# Nanobody side chains against a NIPSNAP protein

Target, a NIPSNAP domain-containing protein from Levilactobacillus brevis: MIELEGFPVIQGREVVVHEWMKFLQDHQAAVIETLPAEHMRVESLFSTTINGRLYLFWYSLQSAKGADVSTSTSWVDQQHVAYWRQCIDEGQPSLKMKLENHFESTIDH

Starting nanobody, numbered sequentially: QLQLVESGGGLVQAGGSMRLSCAASRMTSRYVVGWHRQAPGKQRELVAKIDSYGTDYADSVKGRFTISRDNTKNTVYLQMNSLKVEDTAVYYCAATFKYGTKEYWGQGTQVTVSS

Computed backbone of the complex, before any changes:
Amino acid sequence: MIELEGFPVIQGREVVVHEWMKFLQDHQAAVIETLPAEHMRVESLFSTTINGRLYLFWYSLQSAKGADVSTSTSWVDQQHVAYWRQCIDEGQPSLKMKLENHFESTIDH
Amino acid sequence: QLQLVESGGGLVQAGGSMRLSCAASRMTSRYVVGWHRQAPGKQRELVAKIDSYGTDYADSVKGRFTISRDNTKNTVYLQMNSLKVEDTAVYYCAATFKYGTKEYWGQGTQVTVSS
Repeated sequence: MIELEGFPVIQGREVVVHEWMKFLQDHQAAVIETLPAEHMRVESLFSTTINGRLYLFWYSLQSAKGADVSTSTSWVDQQHVAYWRQCIDEGQPSLKMKLENHFESTIDH
Repeated sequence: QLQLVESGGGLVQAGGSMRLSCAASRMTSRYVVGWHRQAPGKQRELVAKIDSYGTDYADSVKGRFTISRDNTKNTVYLQMNSLKVEDTAVYYCAATFKYGTKEYWGQGTQVTVSS
């Protein structure tokens, strides 16, 4: 299952978004370790500016079948919560993307 | 906006079973999803929740209720067994993005347990 959603950034918090993205990059191994518990095969974050407002887009490719869940609280997730609260304008609507088509090739495996 | 629609409520005799469904407008795998209930004249209470790390239950329903998630159908279930008259309430589905604070709520479904 594939989902893409864009979240508006609070005006003036763009520097904190860059810090957030740097944090994820610097701790990539720890971020990847959170994905199996979420049944995530792929997670990607994108940013763009729409009408002068920064948006952070969250792409996910989830396994169609559930996997066994190993439960633990991740310190990475706690940092995500802290950054989210600083950066995301939850008072404004997100941009939902409808999946129209998805194609995968096995050539680059 | 994430939209939630509850279904499956109705009338059931004490000792009976019922399954509630919470249909989401999109995938909820990155959401903490909970069932809450509000009996007449009482405050709304959390009954069960599910996230990527597991499930949790109110003491009053442990062993009788089971929350589960089917991400292929964007649906969260509450299986209610051994129902008691005191389980009579409006049941609400709620979700929060795993990092966020904004709560999304359904409109509720009535569950009535008769003796």

Every structure here is computed, and every binding outcome is inferred from those models rather than measured.

## Across the binding loops

Binder S29 and Y53 hydrogen-bond to target Q62 and D77, respectively, while binder G100 grazes target W84 and E90. What does S29N/Y53N/G100P do?

Prediction: Modelled affinity is lower, and the mutant has no reliable placement. No single replacement can be blamed.

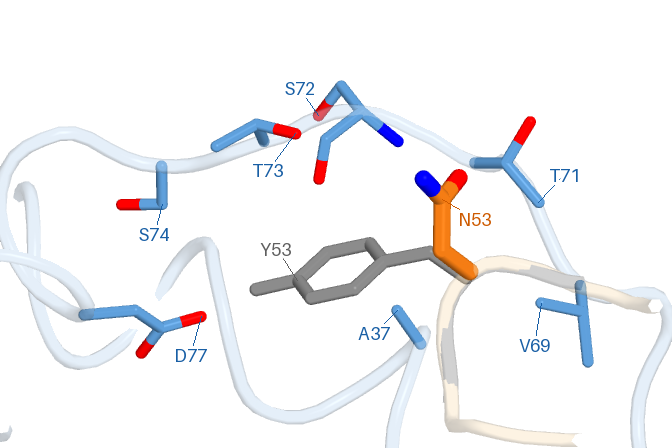
Y53N laid onto the earlier pose, with the old side chain gray, the new one orange and target residues, including A37 and D77, blue. Each close-up shows one of several predicted models, with close polar atoms joined by dashes; the discussion ignores those that don't recur across predictions.

Binder R26 pairs with target E5 and lies against K96, binder Y31 brushes E5, and binder Y99 rests on target D77, H80, V81 and W84. How does R26F/Y31R/Y99S fare?

Prediction: The modelled interaction gets weaker. Without a dependable pose, contacts cannot tell us why.

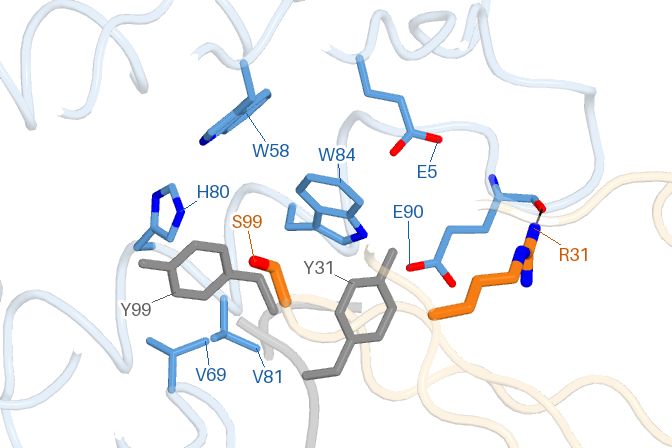
Y99S and Y31R with target E5, H80, V81 and W84.

What about Y99S alone, replacing the ring that lies along that helical patch of the target?

Prediction: Computed affinity is lower, again with no clear pose. Serine is probably too small to cover the same surface.

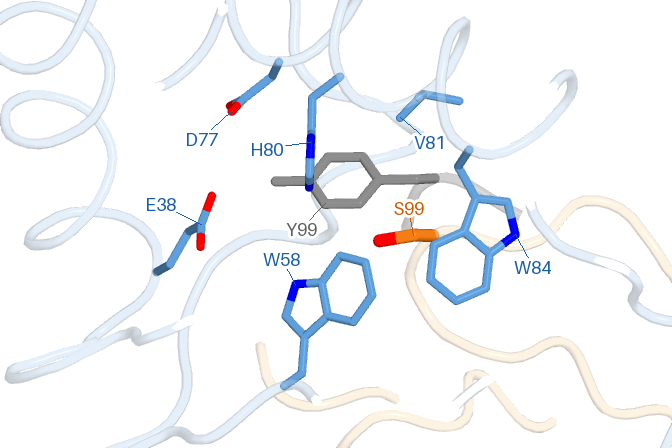
Y99S beside target D77, H80, V81 and W84.

Binder G100 only skims target W84 and E90. What follows from G100K?

Prediction: The modelled interaction weakens, and placement is uncertain. The loop may need glycine's flexibility or lack room for lysine.

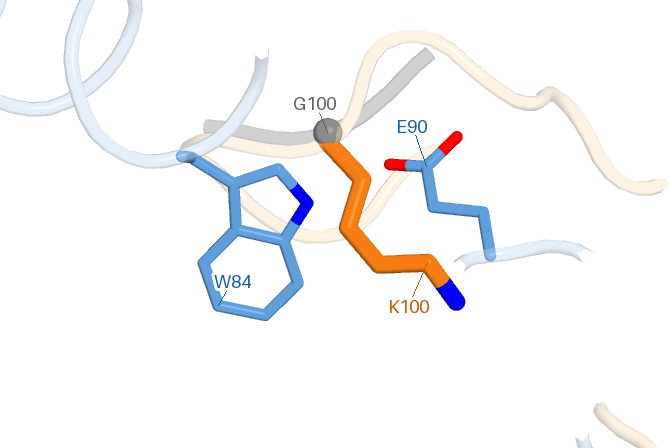
G100K near target W84 and E90.

## CDR1 and the target's strands

Binder R26 forms a salt bridge with target E5 while leaning on target K96. What happens with the uncharged R26L?

Prediction: Modelled affinity is far higher, and this mutant becomes the current lead. L26 still meets K96. Binder T28 and S29 gain contacts with target E3 as binder M27 loses its own, and binder R30 gains a bridge to target E38. Removing a positive charge beside K96 may let the loop settle better.

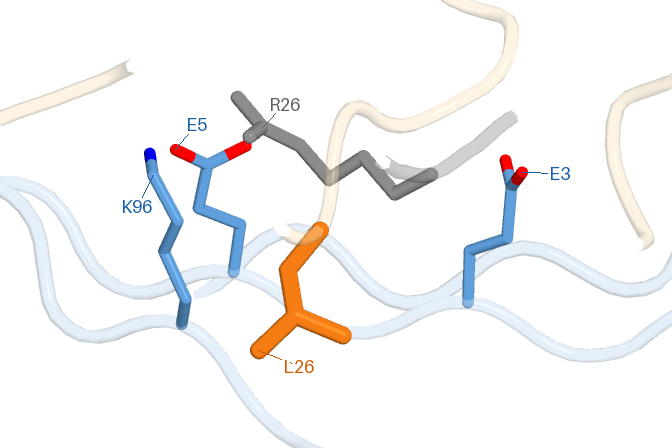
R26L with target E3, E5 and K96.

Binder R30 bridges to target E38 and E43 and lies over M40 and W58. How does R30F compare?

Prediction: The modelled interaction gets much weaker, with no trustworthy pose. A rigid ring may fit poorly in this partly acidic site.

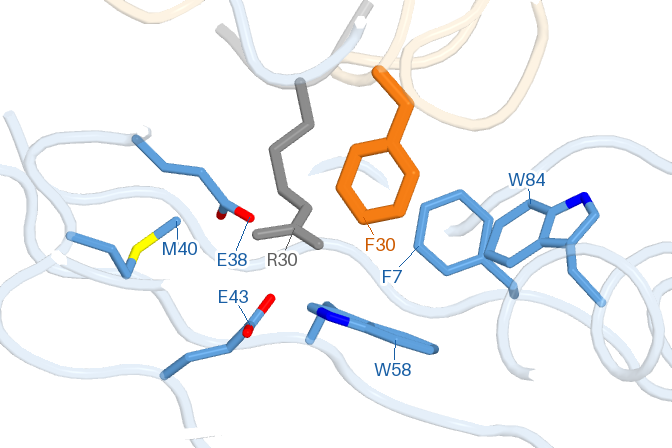
R30F among target E38, M40, E43 and W58.

Binder L26 touches target K96. What does the larger L26W do?

Prediction: Expected affinity is about the same, so leucine stays. Tryptophan reaches target E5 as well as K96, while a hydrogen bond to target E38 passes from binder Y53 to S52. Being uncharged may matter more than size here.

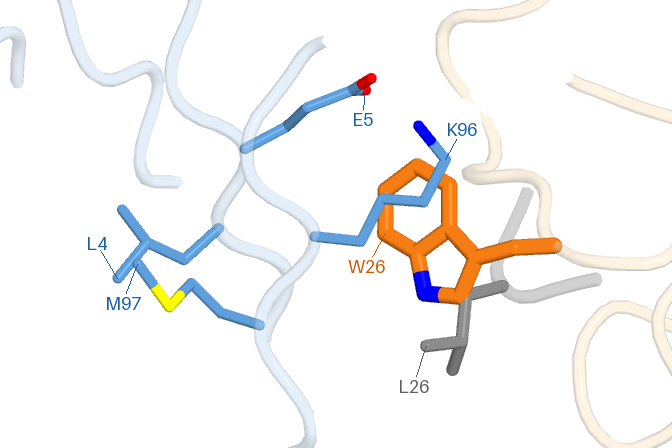
L26W beside target E5 and K96.

And R30N, which puts a short amide where arginine pairs with target E38 and E43?

Prediction: The modelled interaction is essentially unchanged, and the current lead stands. N30 hardly reaches target M40 and S60. Binder K98 trades its bridge to target D77 for one to E43, which may compensate.

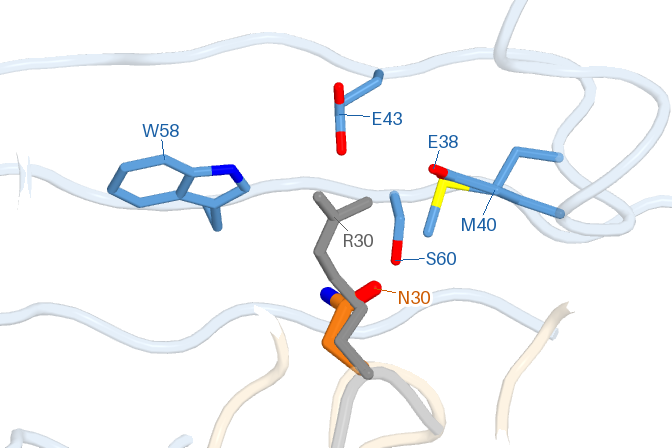
R30N with target E38, M40, E43 and S60.

## CDR2 and its neighbours

Binder S52 touches target E38, binder Y53 contacts target A37 and hydrogen-bonds to E38 and D77, and binder T101 hydrogen-bonds to target E90. What comes of S52L/Y53K/T101S?

Prediction: Computed affinity is higher, and all three replacements enter the current lead. L52 adds contact with target M40, K53 forms a salt bridge with D77, and S101 keeps the E90 bonds, though binder R30 loses its E38 bridge. Hydrophobic contact and charge pairing plausibly help, but their shares cannot be separated.

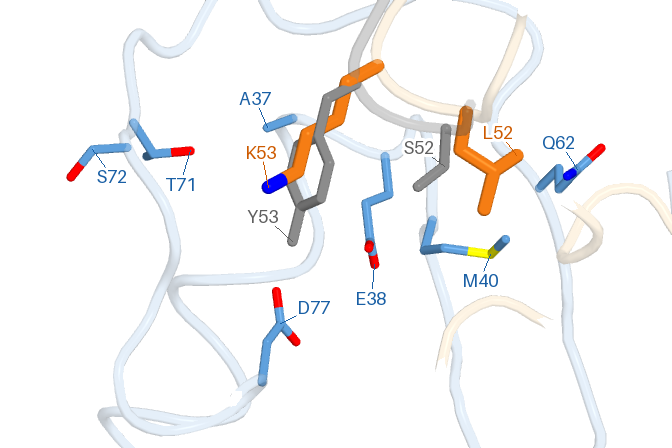
Y53K and S52L with target A37, E38, M40 and D77.

Binder M27 now has no stable partner, while L52 meets target E38 and M40, and binder K53 pairs with target D77. Where does M27N/L52S/K53Y take us?

Prediction: To a far weaker modelled interaction. N27 hydrogen-bonds to target Q62, and Y53 to E38 and D77, but the M40 contact and the salt bridge go. The pose shifts, and binder T28, S29 and Y31 lose contacts with target E3 and E5. These losses probably outweigh the new bonds.

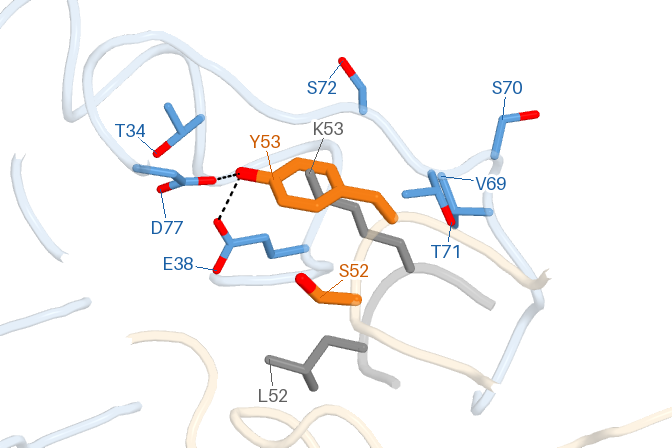
K53Y and L52S near target E38, T71, S72 and D77.

## The middle of CDR1

Binder R30 lies on target M40 and W58, pairs with E43 and hydrogen-bonds to S60. Does R30K change anything?

Prediction: Modelled affinity is higher, and K30 joins the current lead. Lysine keeps the same partners, while binder K98 loses its bridge to target D77. The contacts do not explain the gain.

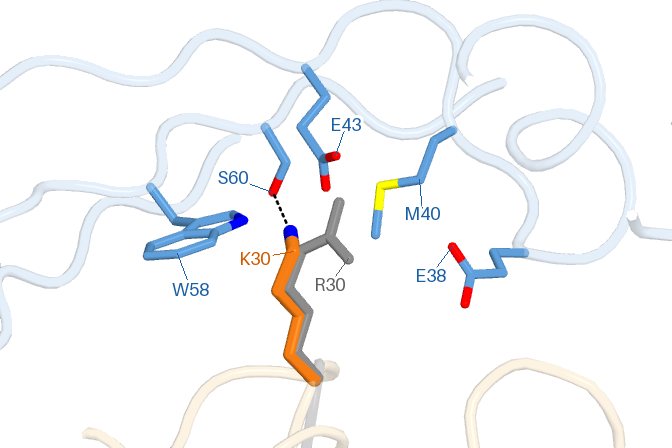
R30K among target M40, E43, W58 and S60.

Binder K30 holds that site, flanked by S29, which hydrogen-bonds to target E3 and Q62, and Y31, which does so to target E5 and K96. What of S29Q/K30Y/Y31R?

Prediction: Expected affinity is much lower. Q29 still reaches E3 and Q62, and R31 pairs with E5, but Y30 offers E43 a hydrogen bond in place of a salt bridge. Binder Y99 leaves target W58. A ring at 30 may crowd the site, though this mutant does not isolate it.

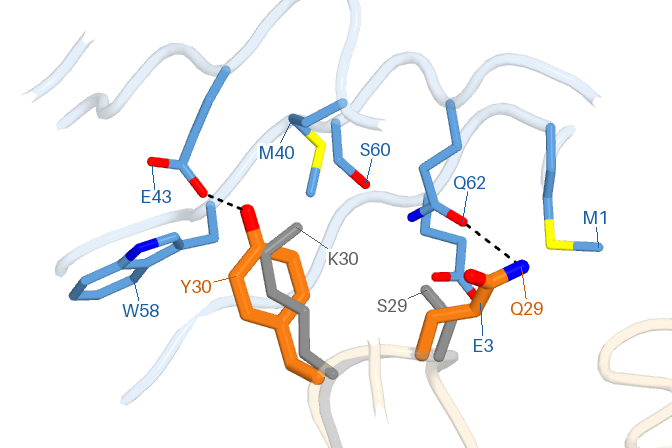
K30Y and S29Q with target E3, E43, W58 and Q62.

Binder S29 bonds to target E3 and Q62, binder L52 covers target E38 and M40, and binder S101 bonds to target E90. How does S29I/L52S/S101T do?

Prediction: The modelled interaction weakens sharply. I29 keeps the backbone bond to E3 but cannot make serine's side-chain bonds, and S52 misses M40. T101 preserves the E90 bonds, making the other two replacements likelier causes.

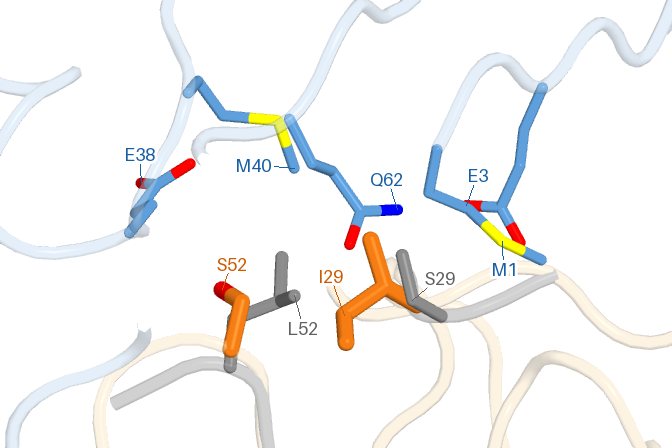
S29I and L52S with target E3, E38, M40 and Q62.

## CDR3 and the surrounding loops

Binder Y99 sits against target W58, H80, V81 and W84, binder G100 skims target W84 and E90, and binder S29 bonds to target E3 and Q62. What should we expect from S29N/Y99S/G100F?

Prediction: Computed affinity is far lower, and no convincing pose emerges. Y99S, unfavorable alone earlier, probably contributes.

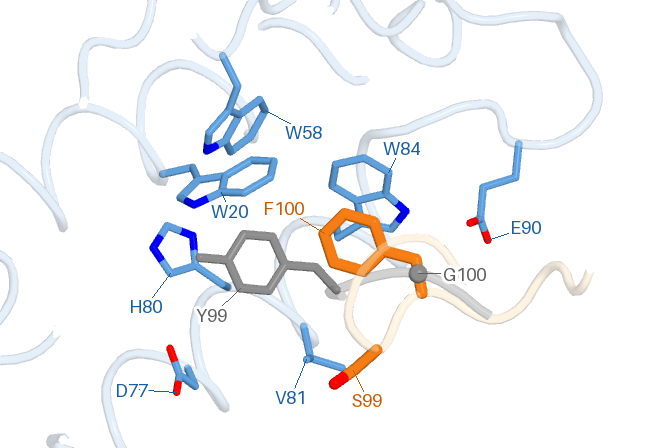
Y99S and G100F laid onto the earlier pose, near target W58, H80, W84 and E90.

Binder T28 rests against target E3 and E5. What is the effect of T28H?

Prediction: The modelled interaction gets weaker. H28 keeps E3 and hydrogen-bonds to target S60 but leaves E5. Despite new contacts elsewhere, binder L52 loses target M40, suggesting that the larger side chain disturbs the fit.

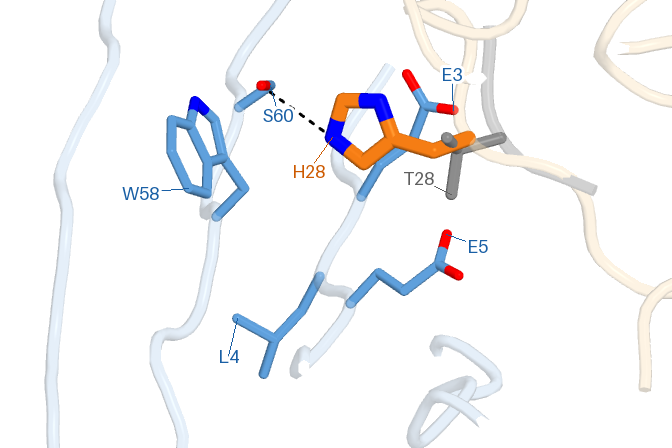
T28H beside target E3, E5 and S60.

Binder L52 touches target E38 and M40, binder F97 touches target F7 and W84, and binder K102 bonds through its backbone to target E90. How does L52R/F97W/K102H turn out?

Prediction: Modelled affinity is lower. R52 adds target H39 and Q62, W97 adds target E5 and W58, and H102 keeps E90, while binder T28 loses E5. The mostly richer contacts do not account for the decline.

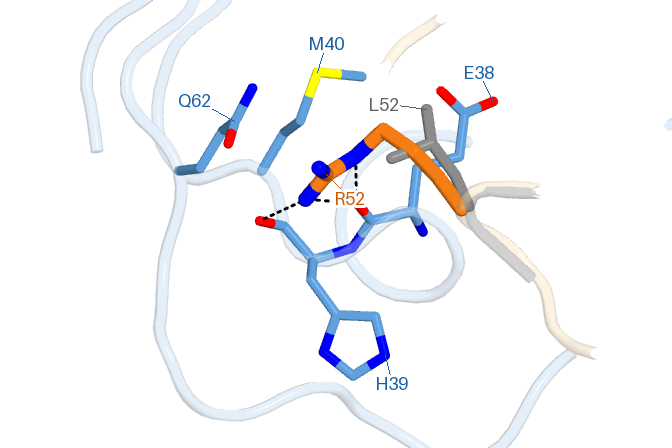
L52R with target E38, H39, M40 and Q62.

Binder T28 and S29 together engage target E3, E5 and Q62, and binder G100 lies near target W84 and E90. What does T28V/S29E/G100Y bring?

Prediction: A much weaker modelled interaction, without a reliable pose. Glutamate may repel target E3, and tyrosine may strain the loop at 100, but neither is tested alone.

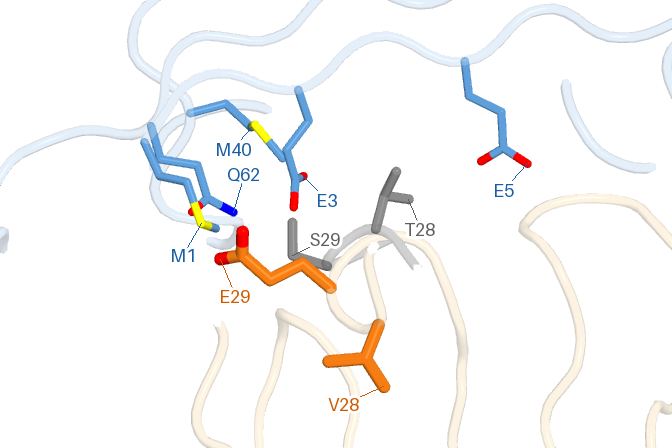
S29E and T28V laid onto the earlier pose, near target E3, E5 and Q62.

## The whole interface

The best design overall carries R26L/R30K/S52L/Y53K/T101S. Its predicted affinity is far higher than the starting nanobody's, and its interface is modelled with moderate confidence.

Final sequence: QLQLVESGGGLVQAGGSMRLSCAASLMTSKYVVGWHRQAPGKQRELVAKIDLKGTDYADSVKGRFTISRDNTKNTVYLQMNSLKVEDTAVYYCAATFKYGSKEYWGQGTQVTVSS

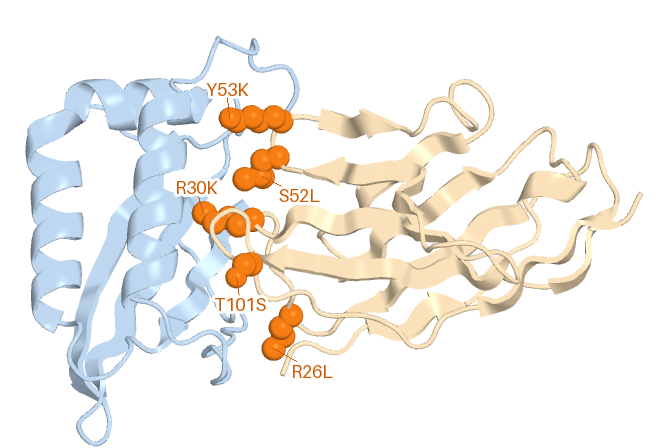
The final complex, with the target pale blue, the binder pale orange and side chains that differ from the start as orange spheres.

In CDR1, the predictions favor a hydrophobic residue at binder 26 beside target K96, and small hydroxyl side chains at 28 and 29 along target E3, E5 and Q62. Lysine does best at binder 30, reaching target E43. In CDR2, they favor L52 against target M40 together with K53 opposite target D77. In CDR3, they favor keeping aromatic F97 and Y99 around target W84, glycine at 100, and hydrogen bonds from binder 101 and 102 to target E90.

They disfavor arginine at binder 26, histidine at 28, an aromatic ring at 30, serine at 99 and lysine at 100. Replacing binder S29 or L52 also looks risky, although that evidence comes only from combined replacements.